The target is a DUF6841 domain-containing protein from Sphaerotilaceae.

Target sequence, possibly a single domain of the protein: MSLQEVQHFFERYEAAFNALDGDAVADLWHSPSGIAHDHDGVGAVTWWADEAPMRANHLALCDIYRKAGFHRTVGRLVDHHDLGLNQSTALMDWTIERQDGSTLQRFHTHYHLMRGAAGPKVLMCAAYEENIAEMKNHAAE

Starting nanobody (VHH), numbered sequentially along the chain: QVQLQESGGGLVQAGGSLRLSCAASGSFFSGAIKGWYRQAPGKQREFVAISQDGETEYAGSVKGRFTISRDNAKNTVYLQMNSLEPEDTAVYYCNVNIVPLGYWGQGTQVTVSA

In silico complex, binder last:
């Protein structure tokens, strides 16, 4: 998929999260789909073979963010690799802000996007926390 | 904020049994992915058991001895540990995922004496 298509996809993805609309987020995920985790040295895979558990997760995630003081999220496309006509990878840098402008959360996510009959969707992503040692080094500067 | 509280650890002789419990706060629990991990001194935290969508998976070293289960009405996940061995000695951690968010408990110590 082209860079422009990937950018348009993440504009929709960002808008869905900014509305805290878990159904809109879930509509941008493939079924089946999954997420790989790698933080605090622990690797795990979450795989949703069916649409309903995937949708339930995104609804719950948006509810957690609403209760945690989520005001808006801003995504920046860091990297993109075209994997032929119907696939692409993308690295996103996400910042979630509170109403006062302070940071609620910041993280990176690597996505595998696949175009199906209903357009581009997330097939899989790798979610991870920022390196805490790197953050401390930047704060000292 | 999501909070997890483990209980049920302790000292047990080899061949004995323990039941660990992990109570979660919040309304997301029934849809979440639940797991147990453990960490022995000087080692990385390792996978023990996971429950997702009614499916369960176990580490090879505990399969047939350990059983993960849940009570969604109590927001609680359990680990039944039978035929305990000294090699099972570790701090056991509950893990609950609303992806990409992962939550860990404080841990509960399990010590298996020869």
């Amino acid at each position: 998929m082209s860079l422009q298509e990937v950018q348009h996809f993440f504009e929709r993805y960002e808008a869905a999260f900014n509305a805290l609309d878990g159904d809109a987020v879930a509509d941008l995920w493939h079924s089946p789909s999954g997420i790989a985790h790698d933080h605090d040295g622990v690797g795990a895979v979450t795989w949703w073979a069916d649409e309903a558990p995937m949708r339930a997760n995104h609804l719950a995630l948006c509810d957690i963010y609403r209760k945690a003081g989520f005001h808006r999220t801003v995504g920046r496309l860091v990297d993109h690799h075209d994997l032929g006509l119907n696939q692409s990878t993308a690295l996103m840098d996400w910042t979630i802000e509170r109403q006062d402008g302070s940071t609620l959360q910041r993280f990176h996510t690597h996505y595998h996007l696949m175009r199906g009959a209903a357009g581009p969707k997330v097939l899989m992503c790798a979610a991870y926390e920022e390196n805490i040692a790197e953050m401390k080094n930047h704060a000292a500067e | 904020q999501v909070q997890l509280q483990e209980s049920g650890g302790g000292l047990v002789q080899a061949g004995g049994s323990l039941r660990l419990s992990c109570a979660a706060s919040g309304s997301f629990f029934s849809g979440a992915i639940k797991g147990w991990y453990r960490q022995a001194p000087g080692k990385q935290r390792e996978f023990v058991a996971i429950s997702q969508d009614g499916e369960t998976e176990y580490a090879g070293s505990v399969k047939g001895r350990f059983t993960i289960s849940r009570d969604n009405a109590k927001n609680t996940v359990y680990l039944q540990m039978n035929s305990l061995e000294p090699e099972d000695t570790a701090v056991y951690y509950c893990n609950v995922n609303i992806v990409p968010l992962g939550y860990w408990g404080q841990g509960t110590q399990v010590t298996v004496s020869a």

Every structure and every effect on binding described here is a computed prediction, and none has been measured.

For Q52N, in the binder's CDR2, the model expects binding to fall. Asparagine keeps the amide of glutamine on a shorter side chain. Neither the starting sequence nor this variant settles into a reliable position on the target, so contacts cannot explain the difference. The starting sequence remains the parent.

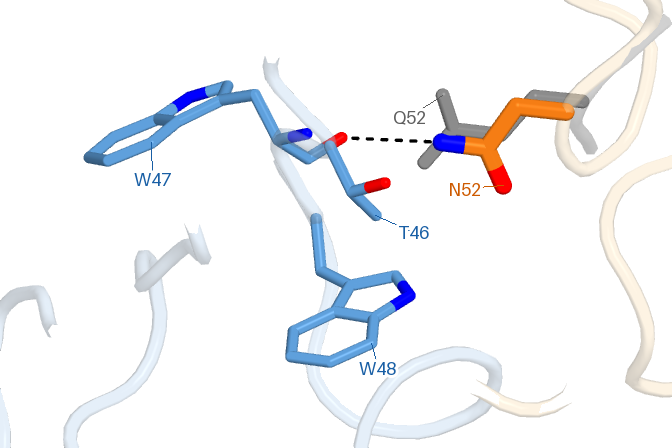
Close-up of Q52N with target T46, W47 and W48, showing the old side chain in gray, the new one in orange and the target's residues in blue. Throughout, dashed lines are the polar contacts of just the one model drawn; the description keeps to bonds found in a majority of the models.

The P100H variant, changed in CDR3, is predicted to perform far better than the parent sequence. With proline there is no convincing pose. With histidine, the side chain lies against target L61, Y65 and F107 and hydrogen-bonds to Y65, while the backbone bonds to target H39. An aromatic ring with polar nitrogens suits a site that offers both hydrophobic surface and a hydroxyl group. Replacing proline also frees a backbone NH and relaxes the loop, which may contribute. This variant becomes the parent sequence.

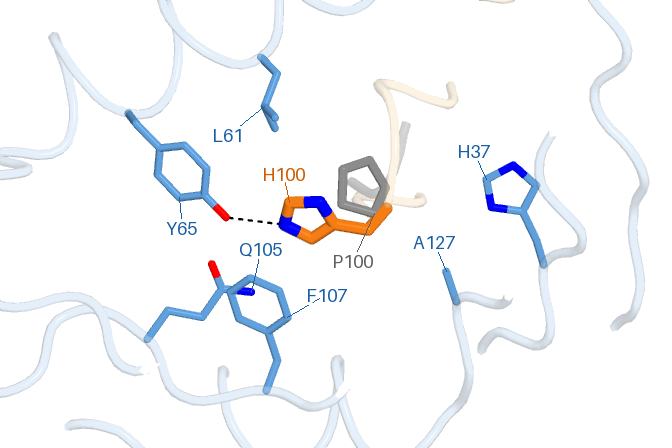
Close-up of P100H with target H37, L61, Y65, Q105, F107 and A127.

After V99S, also in CDR3, the predicted affinity is much lower. Valine nestles among target I35, N57, H58 and L61. Serine keeps the backbone hydrogen bond to N57 but packs only against L61, and binder N97 loses its own backbone bond to N57. A small polar side chain probably leaves this largely hydrophobic pocket underfilled. The parent keeps V99.

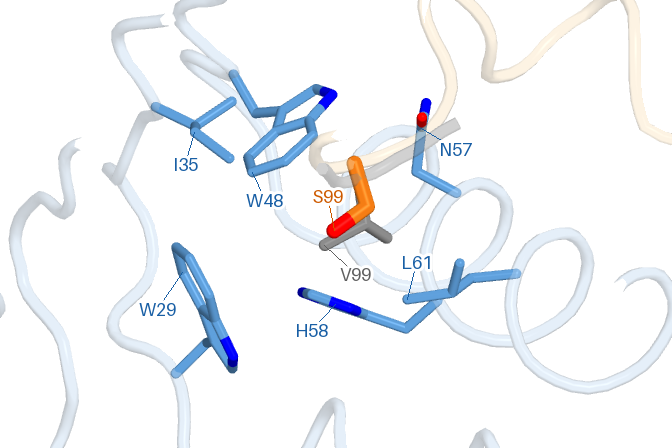
Close-up of V99S with target W29, I35, W48, N57, H58 and L61.

Binding is next modelled for N97A in CDR3, which neither helps nor hurts. Asparagine rests on target H37 and makes a backbone hydrogen bond to target N57, whereas alanine only grazes these residues. A visible contact, then, is not necessarily an important one. With nothing gained, N97 stays.

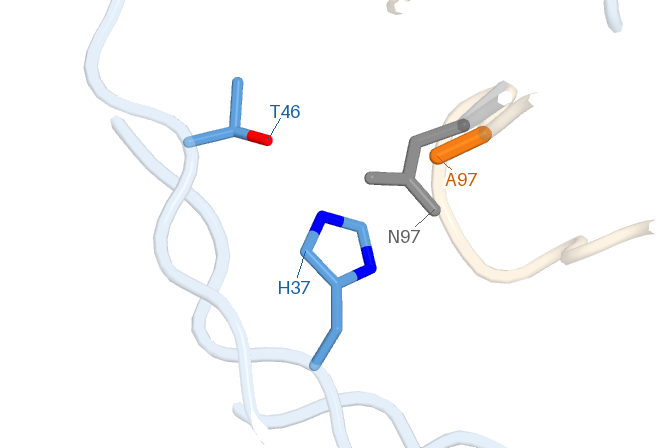
Close-up of N97A with target H37 and T46.

For F28L, in CDR1, the model expects weaker binding. Phenylalanine covers A60 and I64 on a target helix, but leucine only just reaches A60. The neighbouring binder residue S27 also loses its hydrogen bonds to target D63 and K67. The larger ring seems to hold this stretch of the loop against the helix, and F28 is retained.

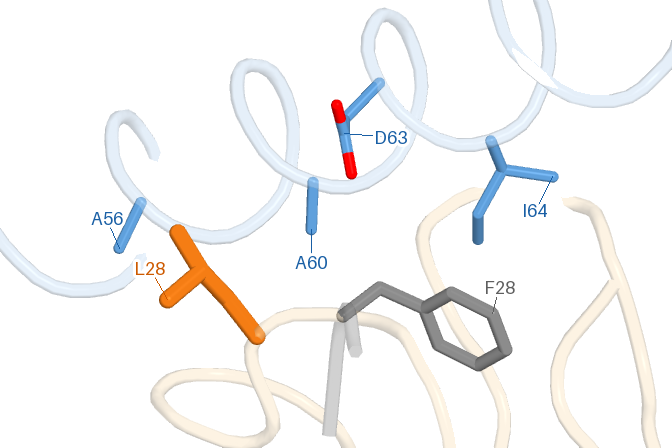
Close-up of F28L with target A56, A60, D63 and I64.

Against the target, the Q52R variant is predicted to do worse than the parent sequence. In the parent, this CDR2 glutamine hydrogen-bonds to target W48 and to the backbone of target P53, on which it also packs. Arginine trades all of this for a bond to the backbone of target V45. Since both a shorter amide and a longer, charged side chain fare worse, glutamine may offer the appropriate reach, although the asparagine comparison lacked a reliable pose. Q52 stays.

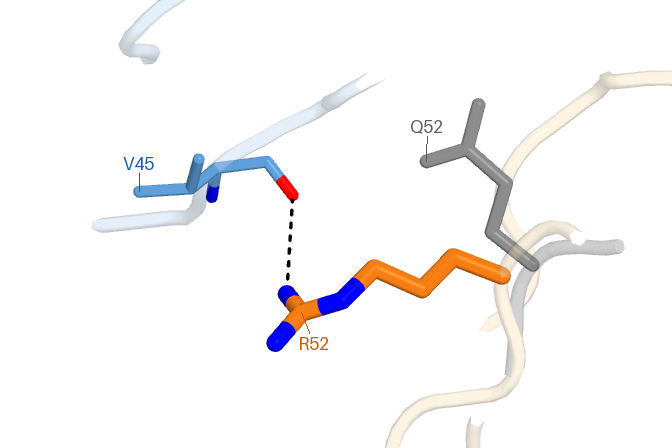
Close-up of Q52R with target V45, with the old binder laid onto the new pose.

After I33D, in CDR1, the computed affinity is much higher. Isoleucine packs against target T46 and W48, while aspartate hydrogen-bonds to target W48 and N57. Tryptophan and asparagine both carry NH donors, so a carboxylate plausibly satisfies groups that a hydrocarbon can only cover.

The rest of the interface shifts as well. Binder Y37 gains a hydrogen bond to the backbone of target V45, and binder D53 and E55 come to rest on target A56 and D50, respectively. Meanwhile, binder S27 loses its bond to target D63, and binder F28 lifts off target A60. The gain may therefore reflect better overall seating as well as local bonding. D33 joins H100 in the parent sequence.

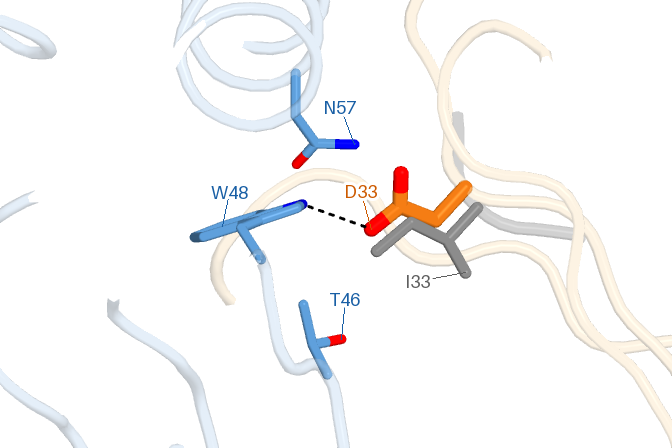
Close-up of I33D with target T46, W48 and N57.

The CDR3 change G102A leaves predicted binding about where it was. Glycine hardly meets target H39, and the added methyl group packs against it, but binder E55 loses its packing on target D50. There appears to be room for alanine without any net benefit, so the parent keeps G102.

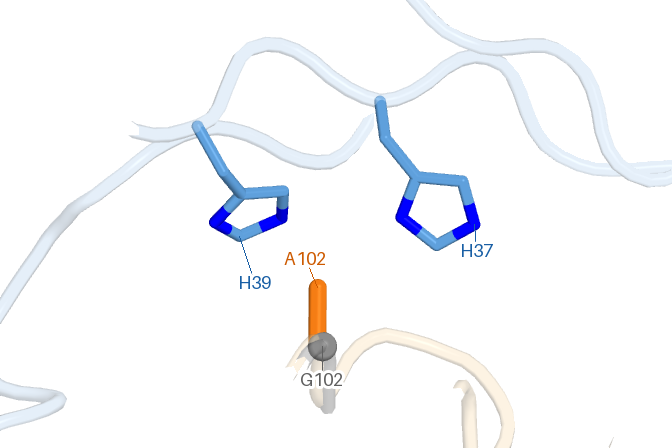
Close-up of G102A with target H37 and H39.

For V99I, the model expects binding to drop. Isoleucine preserves the contacts of the CDR3 valine and also reaches target W48. Elsewhere, however, binder Y37 loses its bond to the target V45 backbone, and binder D53 leaves target A56. Taken with the serine result, this suggests a pocket that needs filling but has little spare room, so that extra bulk nudges the binder out of place. V99 stays.

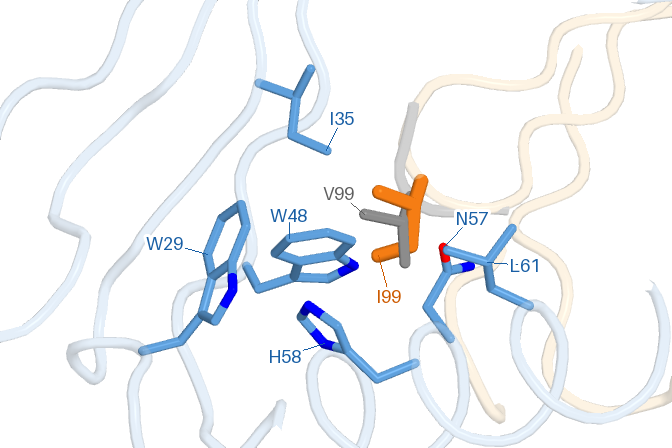
Close-up of V99I with target W29, I35, W48, N57, H58 and L61.

The A32V variant, changed in CDR1, performs far worse than the parent sequence in the prediction. Alanine and valine alike only brush target N57 and A60, and the difference lies with their neighbours. Binder G31 loses its backbone hydrogen bond to target N57, and binder D33 loses its bonds to target W48 and N57. The branched side chain probably distorts the loop that presents these groups. A32 is kept.

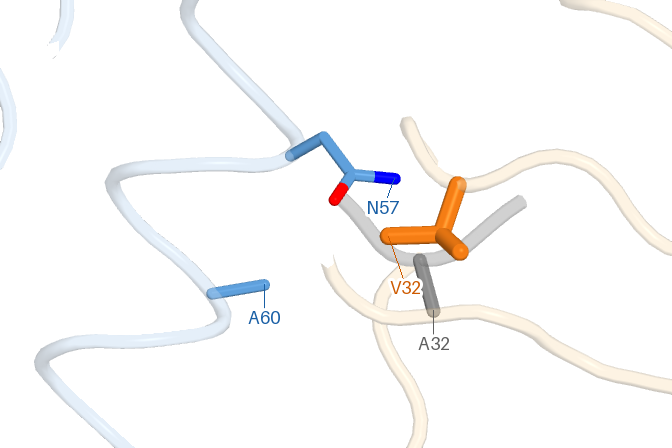
Close-up of A32V with target N57 and A60.

After G31N, next door in CDR1, the modelled affinity is much lower. Asparagine keeps the backbone bond to target N57 and adds packing on target A56. Binder V2 and Y103 also pick up contacts with target A139 and K136, respectively. Yet binder Y37, D53 and E55 lose their respective contacts with target V45, A56 and D50. A side chain here may tilt the binder away from its favoured seating, and the parent keeps G31.

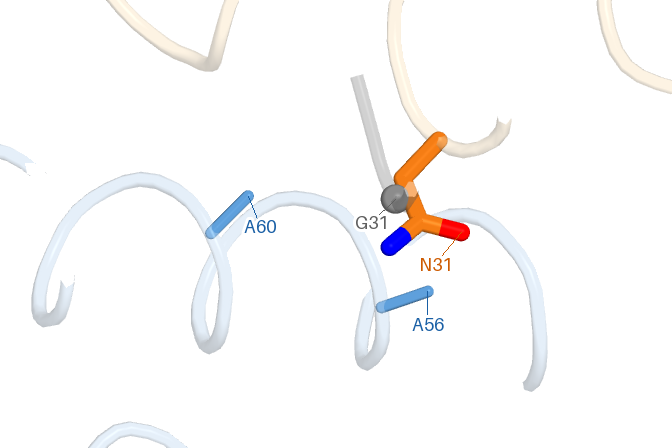
Close-up of G31N with target A56 and A60.

When binding is computed for D53G in CDR2, the change hurts. Aspartate lies against target P53 and A56, while glycine makes only glancing contact with P53. Binder E55 also comes away from target D50 and P53, and binder D33 loses its bond to target N57. Removing the side chain likely costs packing and loosens the loop. D53 stays.

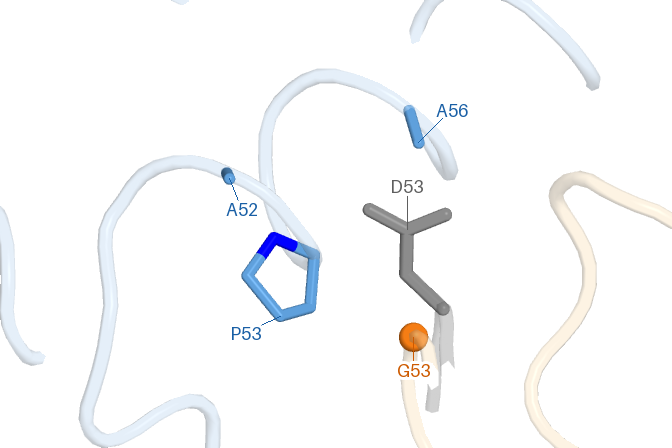
Close-up of D53G with target A52, P53 and A56.

For I98V, in CDR3, the model expects binding to hold. Both side chains pack against A60, L61 and I64 on the target helix. Valine apparently covers this hydrophobic patch well enough without the extra carbon, but it brings no advantage, and I98 remains.

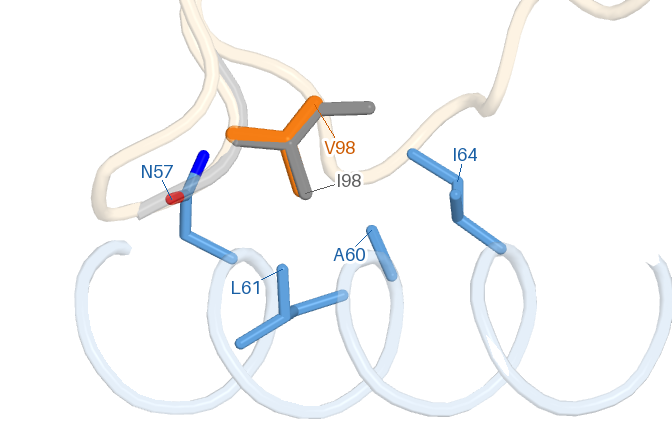
Close-up of I98V with target N57, A60, L61 and I64.

The E55G variant, changed in CDR2, is predicted to bind less well than the parent sequence. Glutamate packs on target D50 and P53, despite placing its negative charge near that of D50. Glycine removes the possible repulsion, but makes no lasting contact, and binder D33 loses its bond to target N57. The packing, or the support glutamate gives the loop, seems to outweigh the charge penalty. E55 is retained.

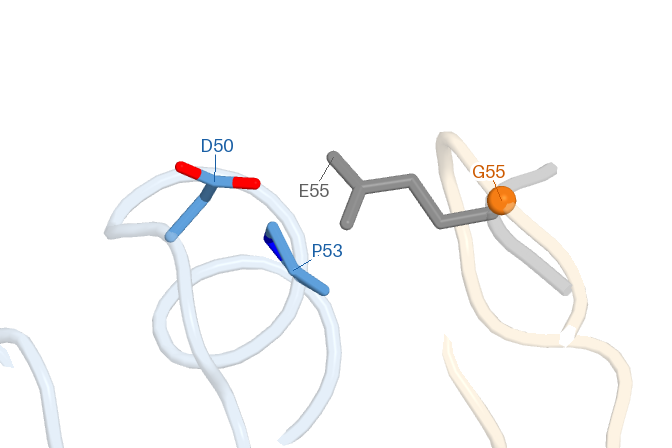
Close-up of E55G with target D50 and P53.

After N95G, at the base of CDR3, the predicted affinity is far lower. Asparagine only skims target A44, and glycine has no persistent contact, so direct interactions explain little. Binder N97 gains a hydrogen bond to target H39, but binder Y37, D53 and E55 lose their respective contacts with target V45, A56 and D50. Asparagine may serve mainly to support the binder's own shape. N95 stays.

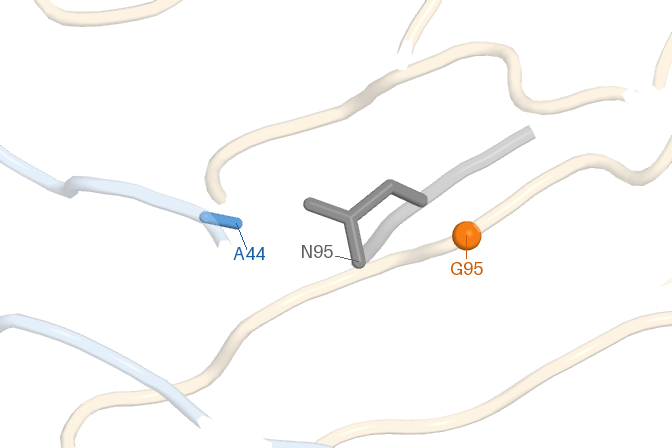
Close-up of N95G with target A44.

The best design carries P100H and I33D. It is predicted to bind far better than the starting sequence, with a confidently modelled interface.

Final sequence: QVQLQESGGGLVQAGGSLRLSCAASGSFFSGADKGWYRQAPGKQREFVAISQDGETEYAGSVKGRFTISRDNAKNTVYLQMNSLEPEDTAVYYCNVNIVHLGYWGQGTQVTVSA

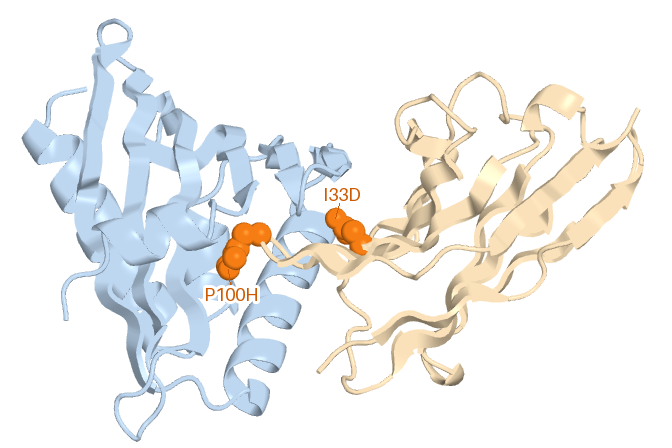
The whole final complex, with the target in pale blue, the binder in pale orange and the side chains that differ from the start as orange spheres.

For this target, the predictions favor a hydrophobic CDR3 anchor beside a polar CDR1 anchor. In CDR3, they favor histidine at binder position 100 against target L61, Y65 and F107, valine at 99 in the pocket around target I35 and L61, and isoleucine or valine at 98 on the target helix. In CDR1, they favor aspartate at 33 to accept hydrogen bonds from target W48 and N57, with small residues at 31 and 32. Binder Q52, D53 and E55 support the interface around target W47, D50, P53 and A56, while positions 97 and 102 tolerate alanine.

The changes to avoid, on these predictions, are added bulk at binder positions 31, 32 and 99, serine at 99, leucine in place of F28, asparagine or arginine at 52, and glycine at 53, 55 or 95. A new local contact is seldom favored if it unseats the rest of the interface.